The target is a DUF503 domain-containing protein from an unclassified member of the Armatimonadota. The binder is an antibody Fv, and residues are numbered sequentially along each chain. All structures and outcomes here were computed by a model, with nothing measured at the bench, so whether any of these designs really binds is unknown.

Target: MVIGLCTVELHLLESFSLKDKRRVLQSLMMRIRNRYNVSVTEVDHQNDWTRATVGIACVCTTSRLATQTLNHIINLIEHEPRVMIEDCSVEML

Starting design: VH: QVQLQQSGPEVVKPGASVKMSCKASGYTYDFPDNHWVRQKPGQGLDWIGYIIMVLGLTDYDEKFKGKATLTSDTSTSTAYMELSSLRSEDTAVYYCARRFYIKETDEERAYWGQGTLVTVSS VL: DIVMTQSPDSLAVSLGERVTMNCKSSQSLFNEDIDKELLAWYQQKPGQSPKLLIYWASRRASGVPDRFSGSGSGTDFTLTISSVQAEDVAVYYCQQYDLTSTFGGGTKLEIK

In the model, the starting design sat across helical residues of the target, from Arg64 to His79, and the neighbouring strand from Val83 to Met92. Heavy-chain Phe31 and Leu55 lay against the strand, around Cys88. Leu57 sat between the target's Thr67 and Val90, and Asp59 formed a salt bridge with Arg64. From the third heavy-chain loop, Tyr101 rested on Glu78 and His79, while the Lys103 side chain hydrogen-bonded to the target backbone at Glu78, Glu80 and Val83. The light chain covered the other side: Asp33 paired with the target's Arg35, Ile34 met His79, and Asp98 and Leu99 sat around His72. Each design below was compared with the parent, meaning the best design up to that point.

### Heavy-chain Tyr101 to Gln

The way I see it, Tyr101 to Gln is a large predicted loss for binding, and the parent stayed as it was. Tyr101 sits in the third heavy-chain loop, where its ring lay against the target's Glu78 and His79. With Gln there, the model no longer settled on a reliable placement of the binder, so the new side chain's contacts can't be read. The likely reason is that Gln has no aromatic ring to cover His79 and its neighbour.

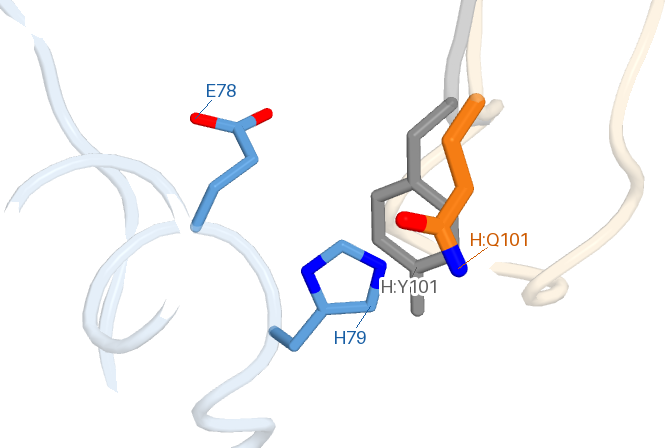
Heavy-chain Tyr101 to Gln at the interface, laid onto the earlier pose, with the target's Glu78 and His79 drawn. Dashes in these pictures mark polar contacts in a single prediction; some don't hold up in repeat predictions, and the text doesn't count them.

### Heavy-chain Thr58 to Ile

Variant Thr58 to Ile on the binder; predicted affinity increased relative to the parent, by a plain margin, and the substitution was carried forward. Residue 58 is in the second heavy-chain loop, between Leu57 and Asp59. Thr58 only grazed the target's Thr67, and Ile58 did the same. Ile is greasier and lacks the hydroxyl, but the contacts don't show why that should help, so the gain remains unexplained.

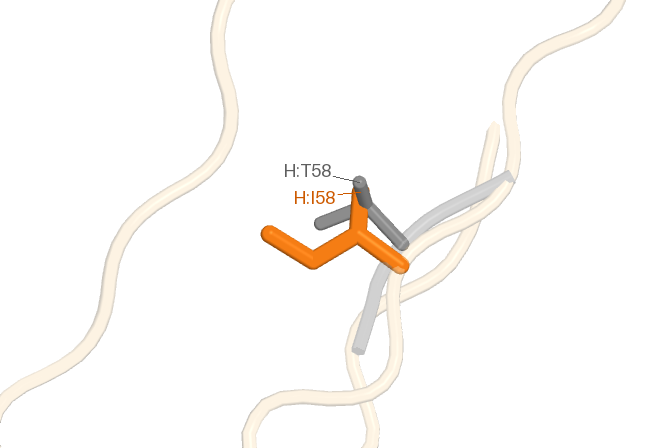
Heavy-chain Thr58 to Ile in the complex, with no target residue close enough to be drawn.

### Heavy-chain Leu55 to Ala and Glu104 to Asp, with light-chain Asn31 to Tyr

The way I see it, this trio of substitutions is a large predicted loss for binding, and the parent was kept. Leu55, in the second heavy-chain loop, had rested on the target's Cys88 and Val90; Ala55 hardly reached either. Glu104 had grazed the target's Met84, and Asp104 made no steady contact. Light-chain residue 31 made only slight contact with His72, both as Asn and as Tyr. Heavy-chain Glu62 gained a salt bridge with the target's Arg64, which did not rescue the design. The smaller Ala side chain probably left the greasy strand surface poorly covered, but with three changes together the loss can't be pinned on one.

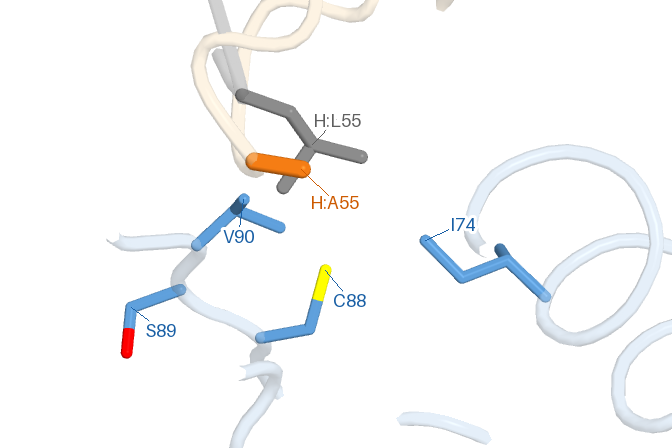
Heavy-chain Leu55 to Ala at the interface, with the target's Ile74, Cys88, Ser89 and Val90 drawn.

### Heavy-chain Asn34 to Asp

Variant Asn34 to Asp on the binder; affinity was predicted to be increased relative to the parent, again by a plain margin, and Asp34 joined the parent. This position lies in the first heavy-chain loop and had no steady contact with the target before or after. The substitution swaps a neutral side chain for a negatively charged one of similar size. Any benefit would have to be indirect, and the contacts don't reveal it.

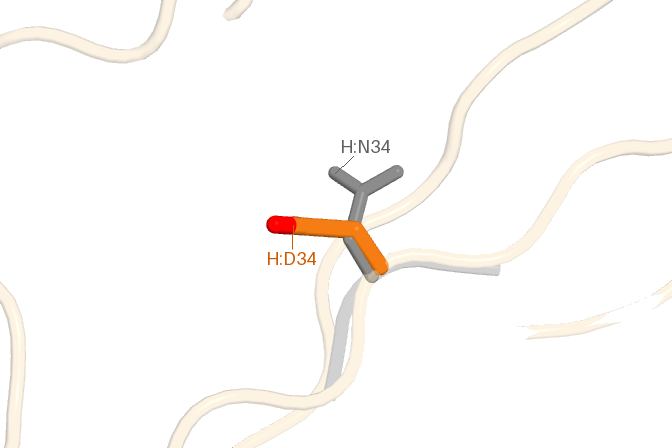
Heavy-chain Asn34 to Asp in the complex, with no target residue close enough to be drawn.

### Heavy-chain Tyr50 to Arg, Asp59 to Glu and Tyr101 to Met

The way I see it, these three substitutions together are a large predicted loss for binding, so none was kept. Tyr50 had hydrogen-bonded to the target's Asn71; Arg50 only brushed it. Glu59 preserved the salt bridge with Arg64 and the hydrogen bond to Gln68, though it no longer lay snugly against Arg64. Met101 still rested on His79 but lost Glu78. The whole binder shifted, and two hydrogen bonds elsewhere disappeared: one from the heavy-chain Tyr60 backbone to Arg64, the other from light-chain Asp98 to His72. Replacing two aromatic side chains may have loosened the fit, but the trio doesn't show which change mattered most.

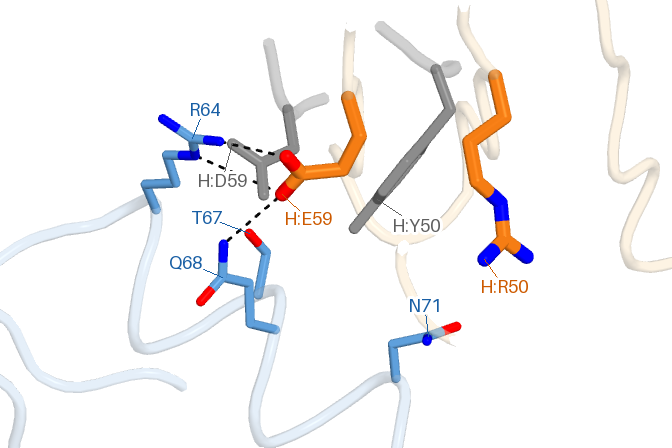
Heavy-chain Tyr50 to Arg and Asp59 to Glu at the interface, with the target's Arg64, Thr67, Gln68 and Asn71 drawn.

### Heavy-chain Leu57 to Glu

Variant Leu57 to Glu on the binder; predicted affinity decreased greatly relative to the parent, which was left unchanged. Leu57 belongs to the second heavy-chain loop, and in the parent it nestled against the target's Thr67 and Asn71. Glu57 still touched Thr67 and even gained a hydrogen bond to Asn71. Meanwhile, Tyr50 lost its own hydrogen bond to Asn71, and the Tyr60 backbone lost its bond to Arg64. A charged side chain probably suits this snug spot less well than a greasy one, and one new hydrogen bond did not make up the difference.

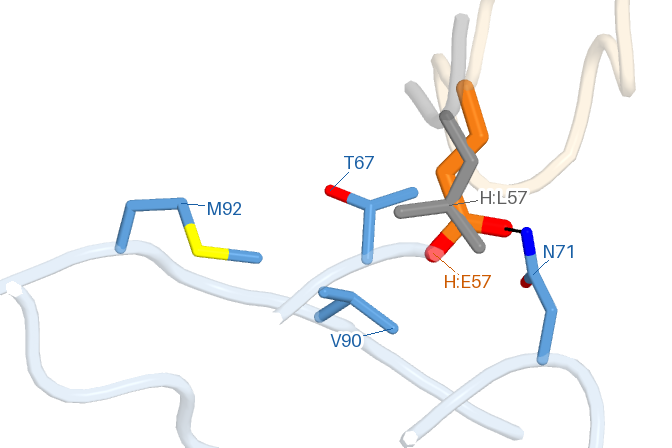
Heavy-chain Leu57 to Glu at the interface, with the target's Thr67, Asn71, Val90 and Met92 drawn.

### Heavy-chain Phe31 to Tyr

The way I see it, Phe31 to Tyr is a predicted non-event for binding, and the parent kept its Phe. Phe31, in the first heavy-chain loop, lay against the target's Ile85 and Cys88. Tyr31 held both contacts and added a side-chain hydrogen bond to the backbone of Cys88. The two residues share an aromatic ring, which probably explains why the swap was tolerated. The extra hydrogen bond brought no visible gain.

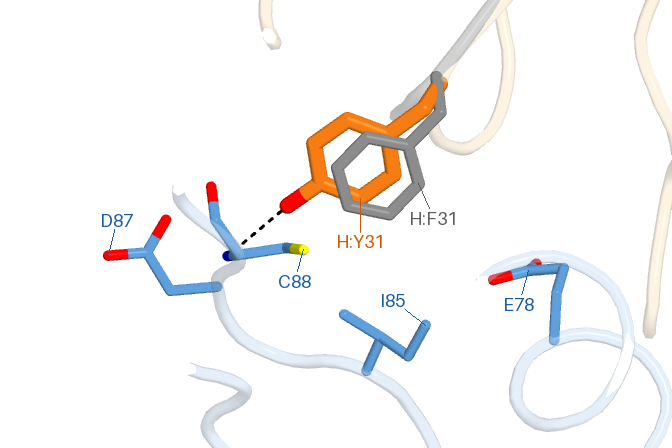
Heavy-chain Phe31 to Tyr at the interface, with the target's Glu78, Ile85, Asp87 and Cys88 drawn.

### Heavy-chain Asp59 to Lys

Variant Asp59 to Lys on the binder; affinity was predicted to be far lower than the parent's, and the parent stood. Asp59, at the end of the second heavy-chain loop, had formed a salt bridge with the target's Arg64 and a hydrogen bond to Gln68. With Lys59, the model could not place the binder with any confidence. The probable cause is charge: Lys puts a positive group where a negative one had faced Arg64, and heavy-chain Lys65 already sits close to that arginine.

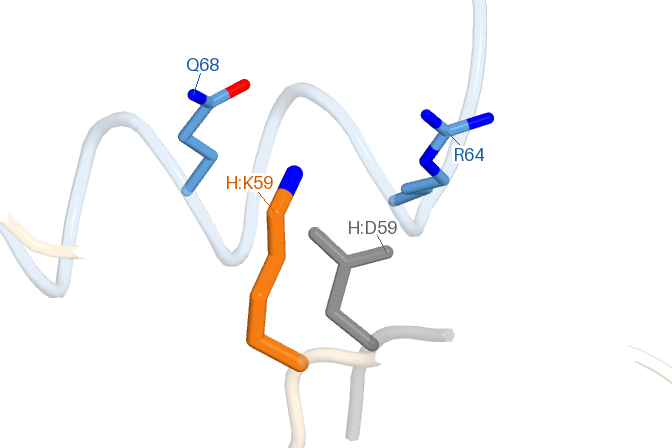
Heavy-chain Asp59 to Lys at the interface, with the target's Arg64 and Gln68 drawn.

### Heavy-chain Leu57 to Ile

The way I see it, Leu57 to Ile is a non-event for predicted binding, and Leu57 remained in the parent. Ile57 rested on the same two target residues as before, Thr67 and Asn71. Leu and Ile are the same size and equally greasy, differing only in where they branch, so a similar result is unsurprising. Set beside the Glu design, it suggests that this position cares more about greasy character than exact shape.

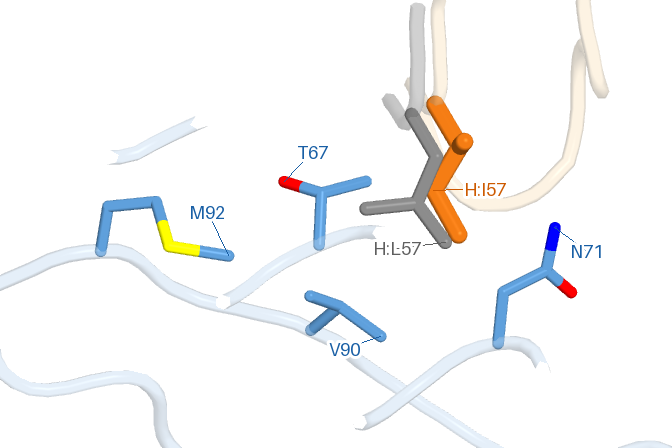
Heavy-chain Leu57 to Ile at the interface, with the target's Thr67, Asn71, Val90 and Met92 drawn.

### Heavy-chain Leu55 to Asn and Leu57 to Ile, with light-chain Leu99 to Trp

Variant Leu55 to Asn, Leu57 to Ile and light-chain Leu99 to Trp on the binder; predicted affinity decreased sharply relative to the parent, and nothing was carried forward. Asn55 kept the target's Val90 but lost Cys88. Ile57 held Thr67 and Asn71 and reached Val90 too. In the third light-chain loop, Trp99 stayed on Asn71 and His72 but gave up Gln68. Heavy-chain Phe31 gained contact with Asp87, while Asp59 lost its hydrogen bond to Gln68. Since Leu57 to Ile was neutral alone, suspicion falls on the polar Asn55, the bulky Trp99 or the combination, and this design can't separate them.

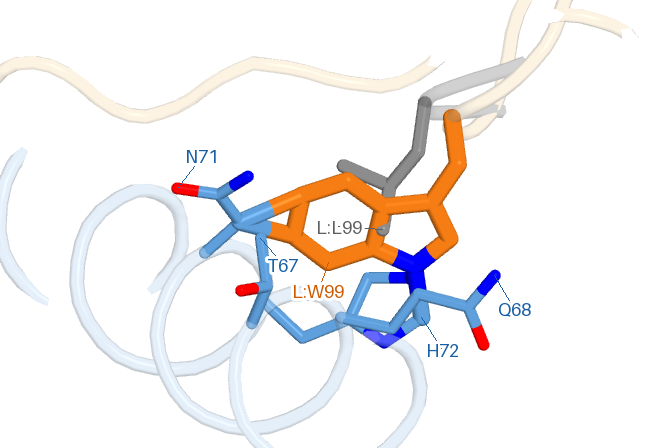
Light-chain Leu99 to Trp at the interface, with the target's Thr67, Gln68, Asn71 and His72 drawn.

### Light-chain Asp33 to Asn

The way I see it, light-chain Asp33 to Asn is a large predicted loss for binding, and the parent kept its Asp. Asp33 sits in the first light-chain loop, where it formed a salt bridge with the target's Arg35, hydrogen-bonded to Tyr36 and lay against Tyr36 and Leu76. Asn33 is almost the same size and still hydrogen-bonded to Arg35 and Tyr36, though it no longer rested on Tyr36. What it lacks is the negative charge, and losing the salt bridge is the likeliest reason for the drop.

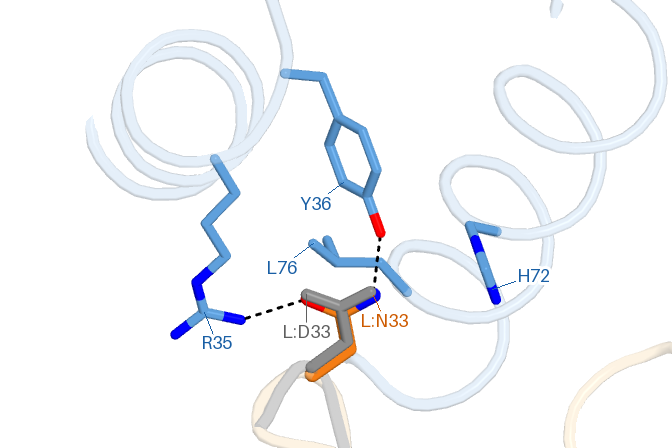
Light-chain Asp33 to Asn at the interface, with the target's Arg35, Tyr36, His72 and Leu76 drawn.

### Light-chain Asp33 to Glu

Variant light-chain Asp33 to Glu on the binder; affinity was predicted to be much decreased relative to the parent, which did not change. Glu33 kept the hydrogen bond to the target's Tyr36 and its contacts with Tyr36 and Leu76, but the salt bridge with Arg35 was gone. Glu carries the same charge as Asp on a longer side chain. The extra length probably spoils the pairing, so charge alone does not seem to be enough here.

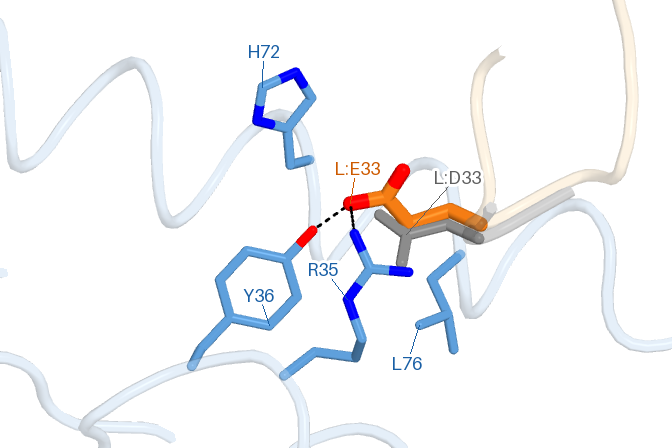
Light-chain Asp33 to Glu at the interface, with the target's Arg35, Tyr36, His72 and Leu76 drawn.

### Heavy-chain Phe31 to Tyr, Asp33 to Thr and Ile52 to Arg

The way I see it, this trio is a plain predicted gain for binding, and all three substitutions were carried forward. Tyr31 hydrogen-bonded to the backbone of the target's Cys88 and rested on that residue, though it let go of Ile85. Residue 33 had no steady target contact as either Asp or Thr. Ile52, in the second heavy-chain loop, had merely grazed Asn71; Arg52 hydrogen-bonded to Asn71 and Asn75 and formed a salt bridge with Glu78. Phe31 to Tyr was neutral alone, so Arg52's opposite charge to Glu78 is a plausible source of the gain, but neither Arg52 nor Thr33 was tested separately.

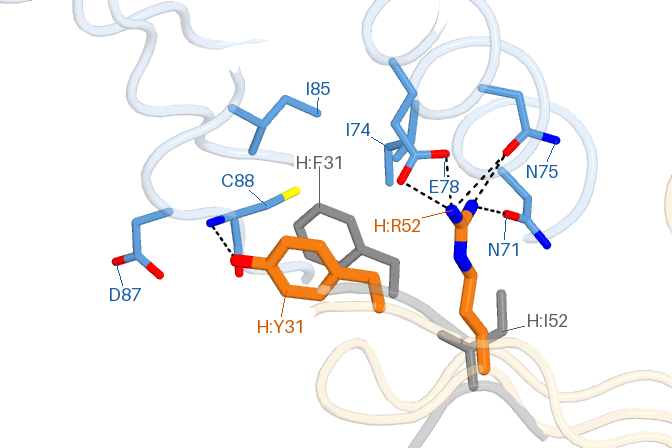
Heavy-chain Phe31 to Tyr and Ile52 to Arg at the interface, with the target's Asn71, Ile74, Asn75, Glu78, Ile85, Asp87 and Cys88 drawn.

### Light-chain Asp98 to Ala

Variant light-chain Asp98 to Ala on the binder; predicted affinity decreased relative to the parent, a plain loss rather than a large one, and Asp98 stayed. This residue is in the third light-chain loop, where it hydrogen-bonded to the target's His72. Ala98 only skimmed that histidine, and neighbouring Leu99 lost its contacts with Asn71 and His72. Ala's small, nonpolar side chain can't replace the hydrogen bond, which probably accounts for at least part of the loss.

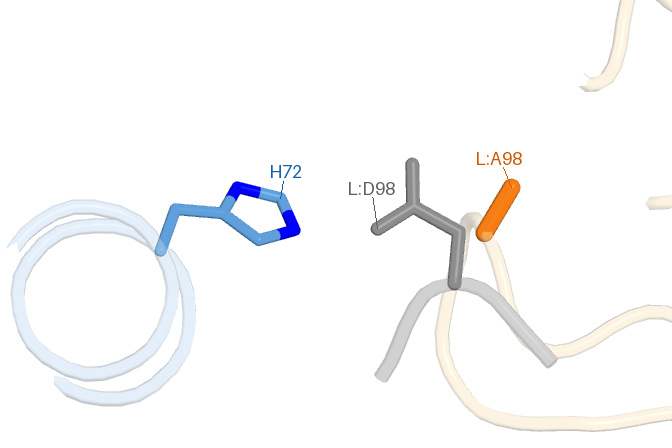
Light-chain Asp98 to Ala at the interface, with the target's His72 drawn.

### Light-chain Glu32 to Trp

The way I see it, light-chain Glu32 to Trp is a predicted non-event for binding, and the parent kept Glu32. The position is in the first light-chain loop, next to Asp33. Its contact with the target was a hydrogen bond from its own backbone to Arg35, and Trp32 made the same one. As the side chain is not what makes that bond, even a change this drastic could plausibly pass without effect.

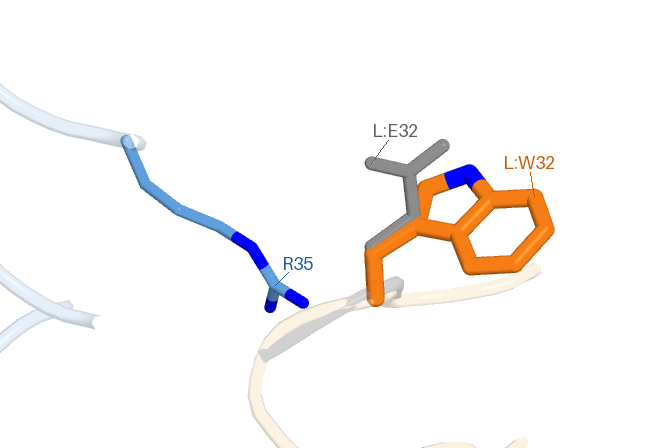
Light-chain Glu32 to Trp at the interface, with the target's Arg35 drawn.

### Light-chain Ile34 to Leu

Variant light-chain Ile34 to Leu on the binder; predicted affinity matched to the parent, which kept its Ile. Ile34, also in the first light-chain loop, lay against the target's His79. Leu34 held that contact and added Asn75. The side chains are equally large and greasy, which probably explains the even result; the added contact made no noticeable difference.

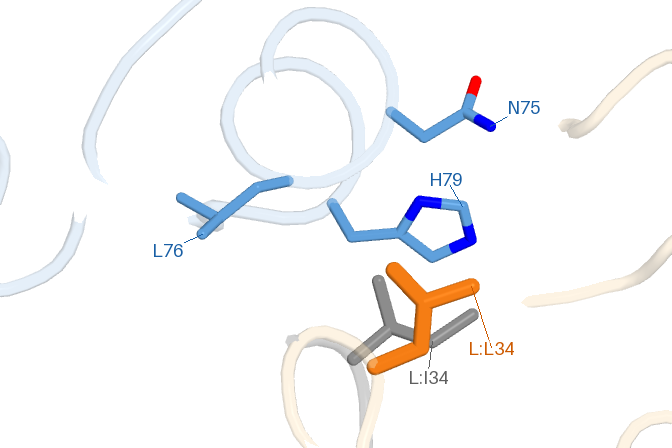
Light-chain Ile34 to Leu at the interface, with the target's Asn75, Leu76 and His79 drawn.

### Light-chain Asp33 to Lys

The way I see it, light-chain Asp33 to Lys is a large predicted loss for binding, and the parent was retained. The salt bridge with the target's Arg35 and the hydrogen bond to Tyr36 both vanished. Lys33 lay against those two residues and bonded to Arg35 through its backbone, while the neighbouring Glu32 backbone lost its own bond to Arg35. Asp98 gained contact with His72, without restoring the design. Placing a positive charge beside Arg35 is the likely problem.

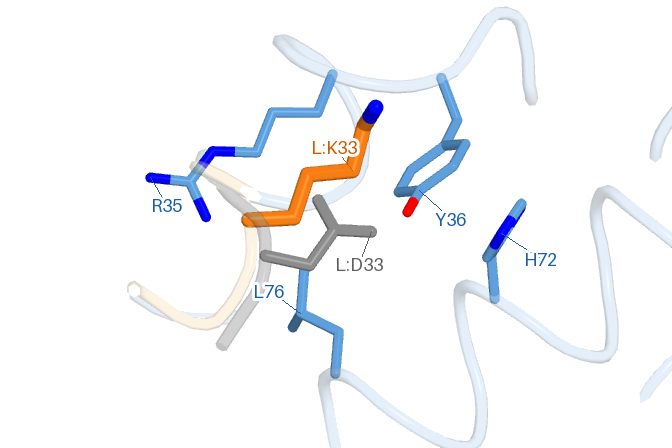
Light-chain Asp33 to Lys at the interface, with the target's Arg35, Tyr36, His72 and Leu76 drawn.

### The finished design

The overall best was the design carrying heavy-chain Phe31 to Tyr, Asp33 to Thr, Asn34 to Asp, Ile52 to Arg and Thr58 to Ile, with the light chain unchanged. It was predicted to be far better than the starting design, and its modelled interface was confident.

Final design: VH: QVQLQQSGPEVVKPGASVKMSCKASGYTYDYPTDHWVRQKPGQGLDWIGYIRMVLGLIDYDEKFKGKATLTSDTSTSTAYMELSSLRSEDTAVYYCARRFYIKETDEERAYWGQGTLVTVSS VL: DIVMTQSPDSLAVSLGERVTMNCKSSQSLFNEDIDKELLAWYQQKPGQSPKLLIYWASRRASGVPDRFSGSGSGTDFTLTISSVQAEDVAVYYCQQYDLTSTFGGGTKLEIK

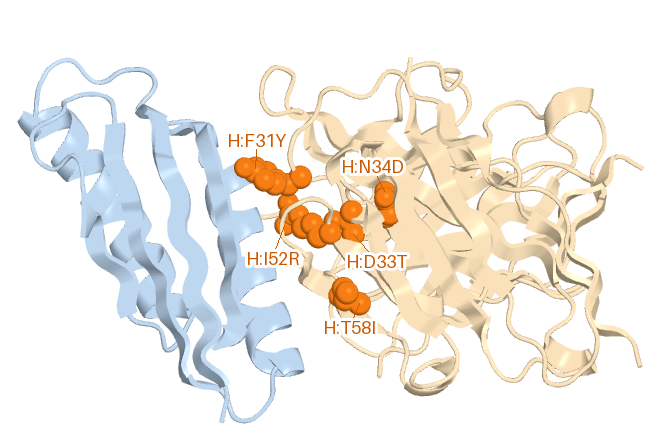
The whole final complex, with the target in pale blue, the binder in pale orange and the side chains that differ from the start as orange spheres.

### What this target wants from a binder

The predictions favor a binder that answers the target's two arginines with well-placed negative charge. Light-chain Asp33 faces Arg35 and looks the most exacting: Asn, Glu and Lys all fell far short, so both the charge and the shorter side chain seem to matter. Heavy-chain Asp59 faces Arg64, where Lys should be avoided; Glu kept the salt bridge, but was tried only within a losing trio.

Along the strand and the adjoining helix, greasy and aromatic side chains are favored. Heavy-chain position 57 accepted Leu or Ile but not Glu. Leu55 looks worth keeping, since Ala and Asn both appeared in losing designs, though always with other changes. Position 31 took Phe or Tyr equally well when tested alone. Tyr101 should stay aromatic as far as the evidence goes: Gln failed alone, and Met failed in company.

At heavy-chain position 52, Arg is promising because it reaches Asn71, Asn75 and Glu78, though its share of the gain is unproven. Light-chain Asp98 is worth keeping for its hydrogen bond to His72. Light-chain position 34 accepts Ile or Leu, and position 32 tolerated even Trp, making it a freer place for changes. Heavy-chain Ile58 and Asp34 are also favored, for reasons the contacts don't show. Above all, the predictions advise against positive charge beside Arg35 or Arg64, and against giving up greasy cover at position 57 for a single new hydrogen bond.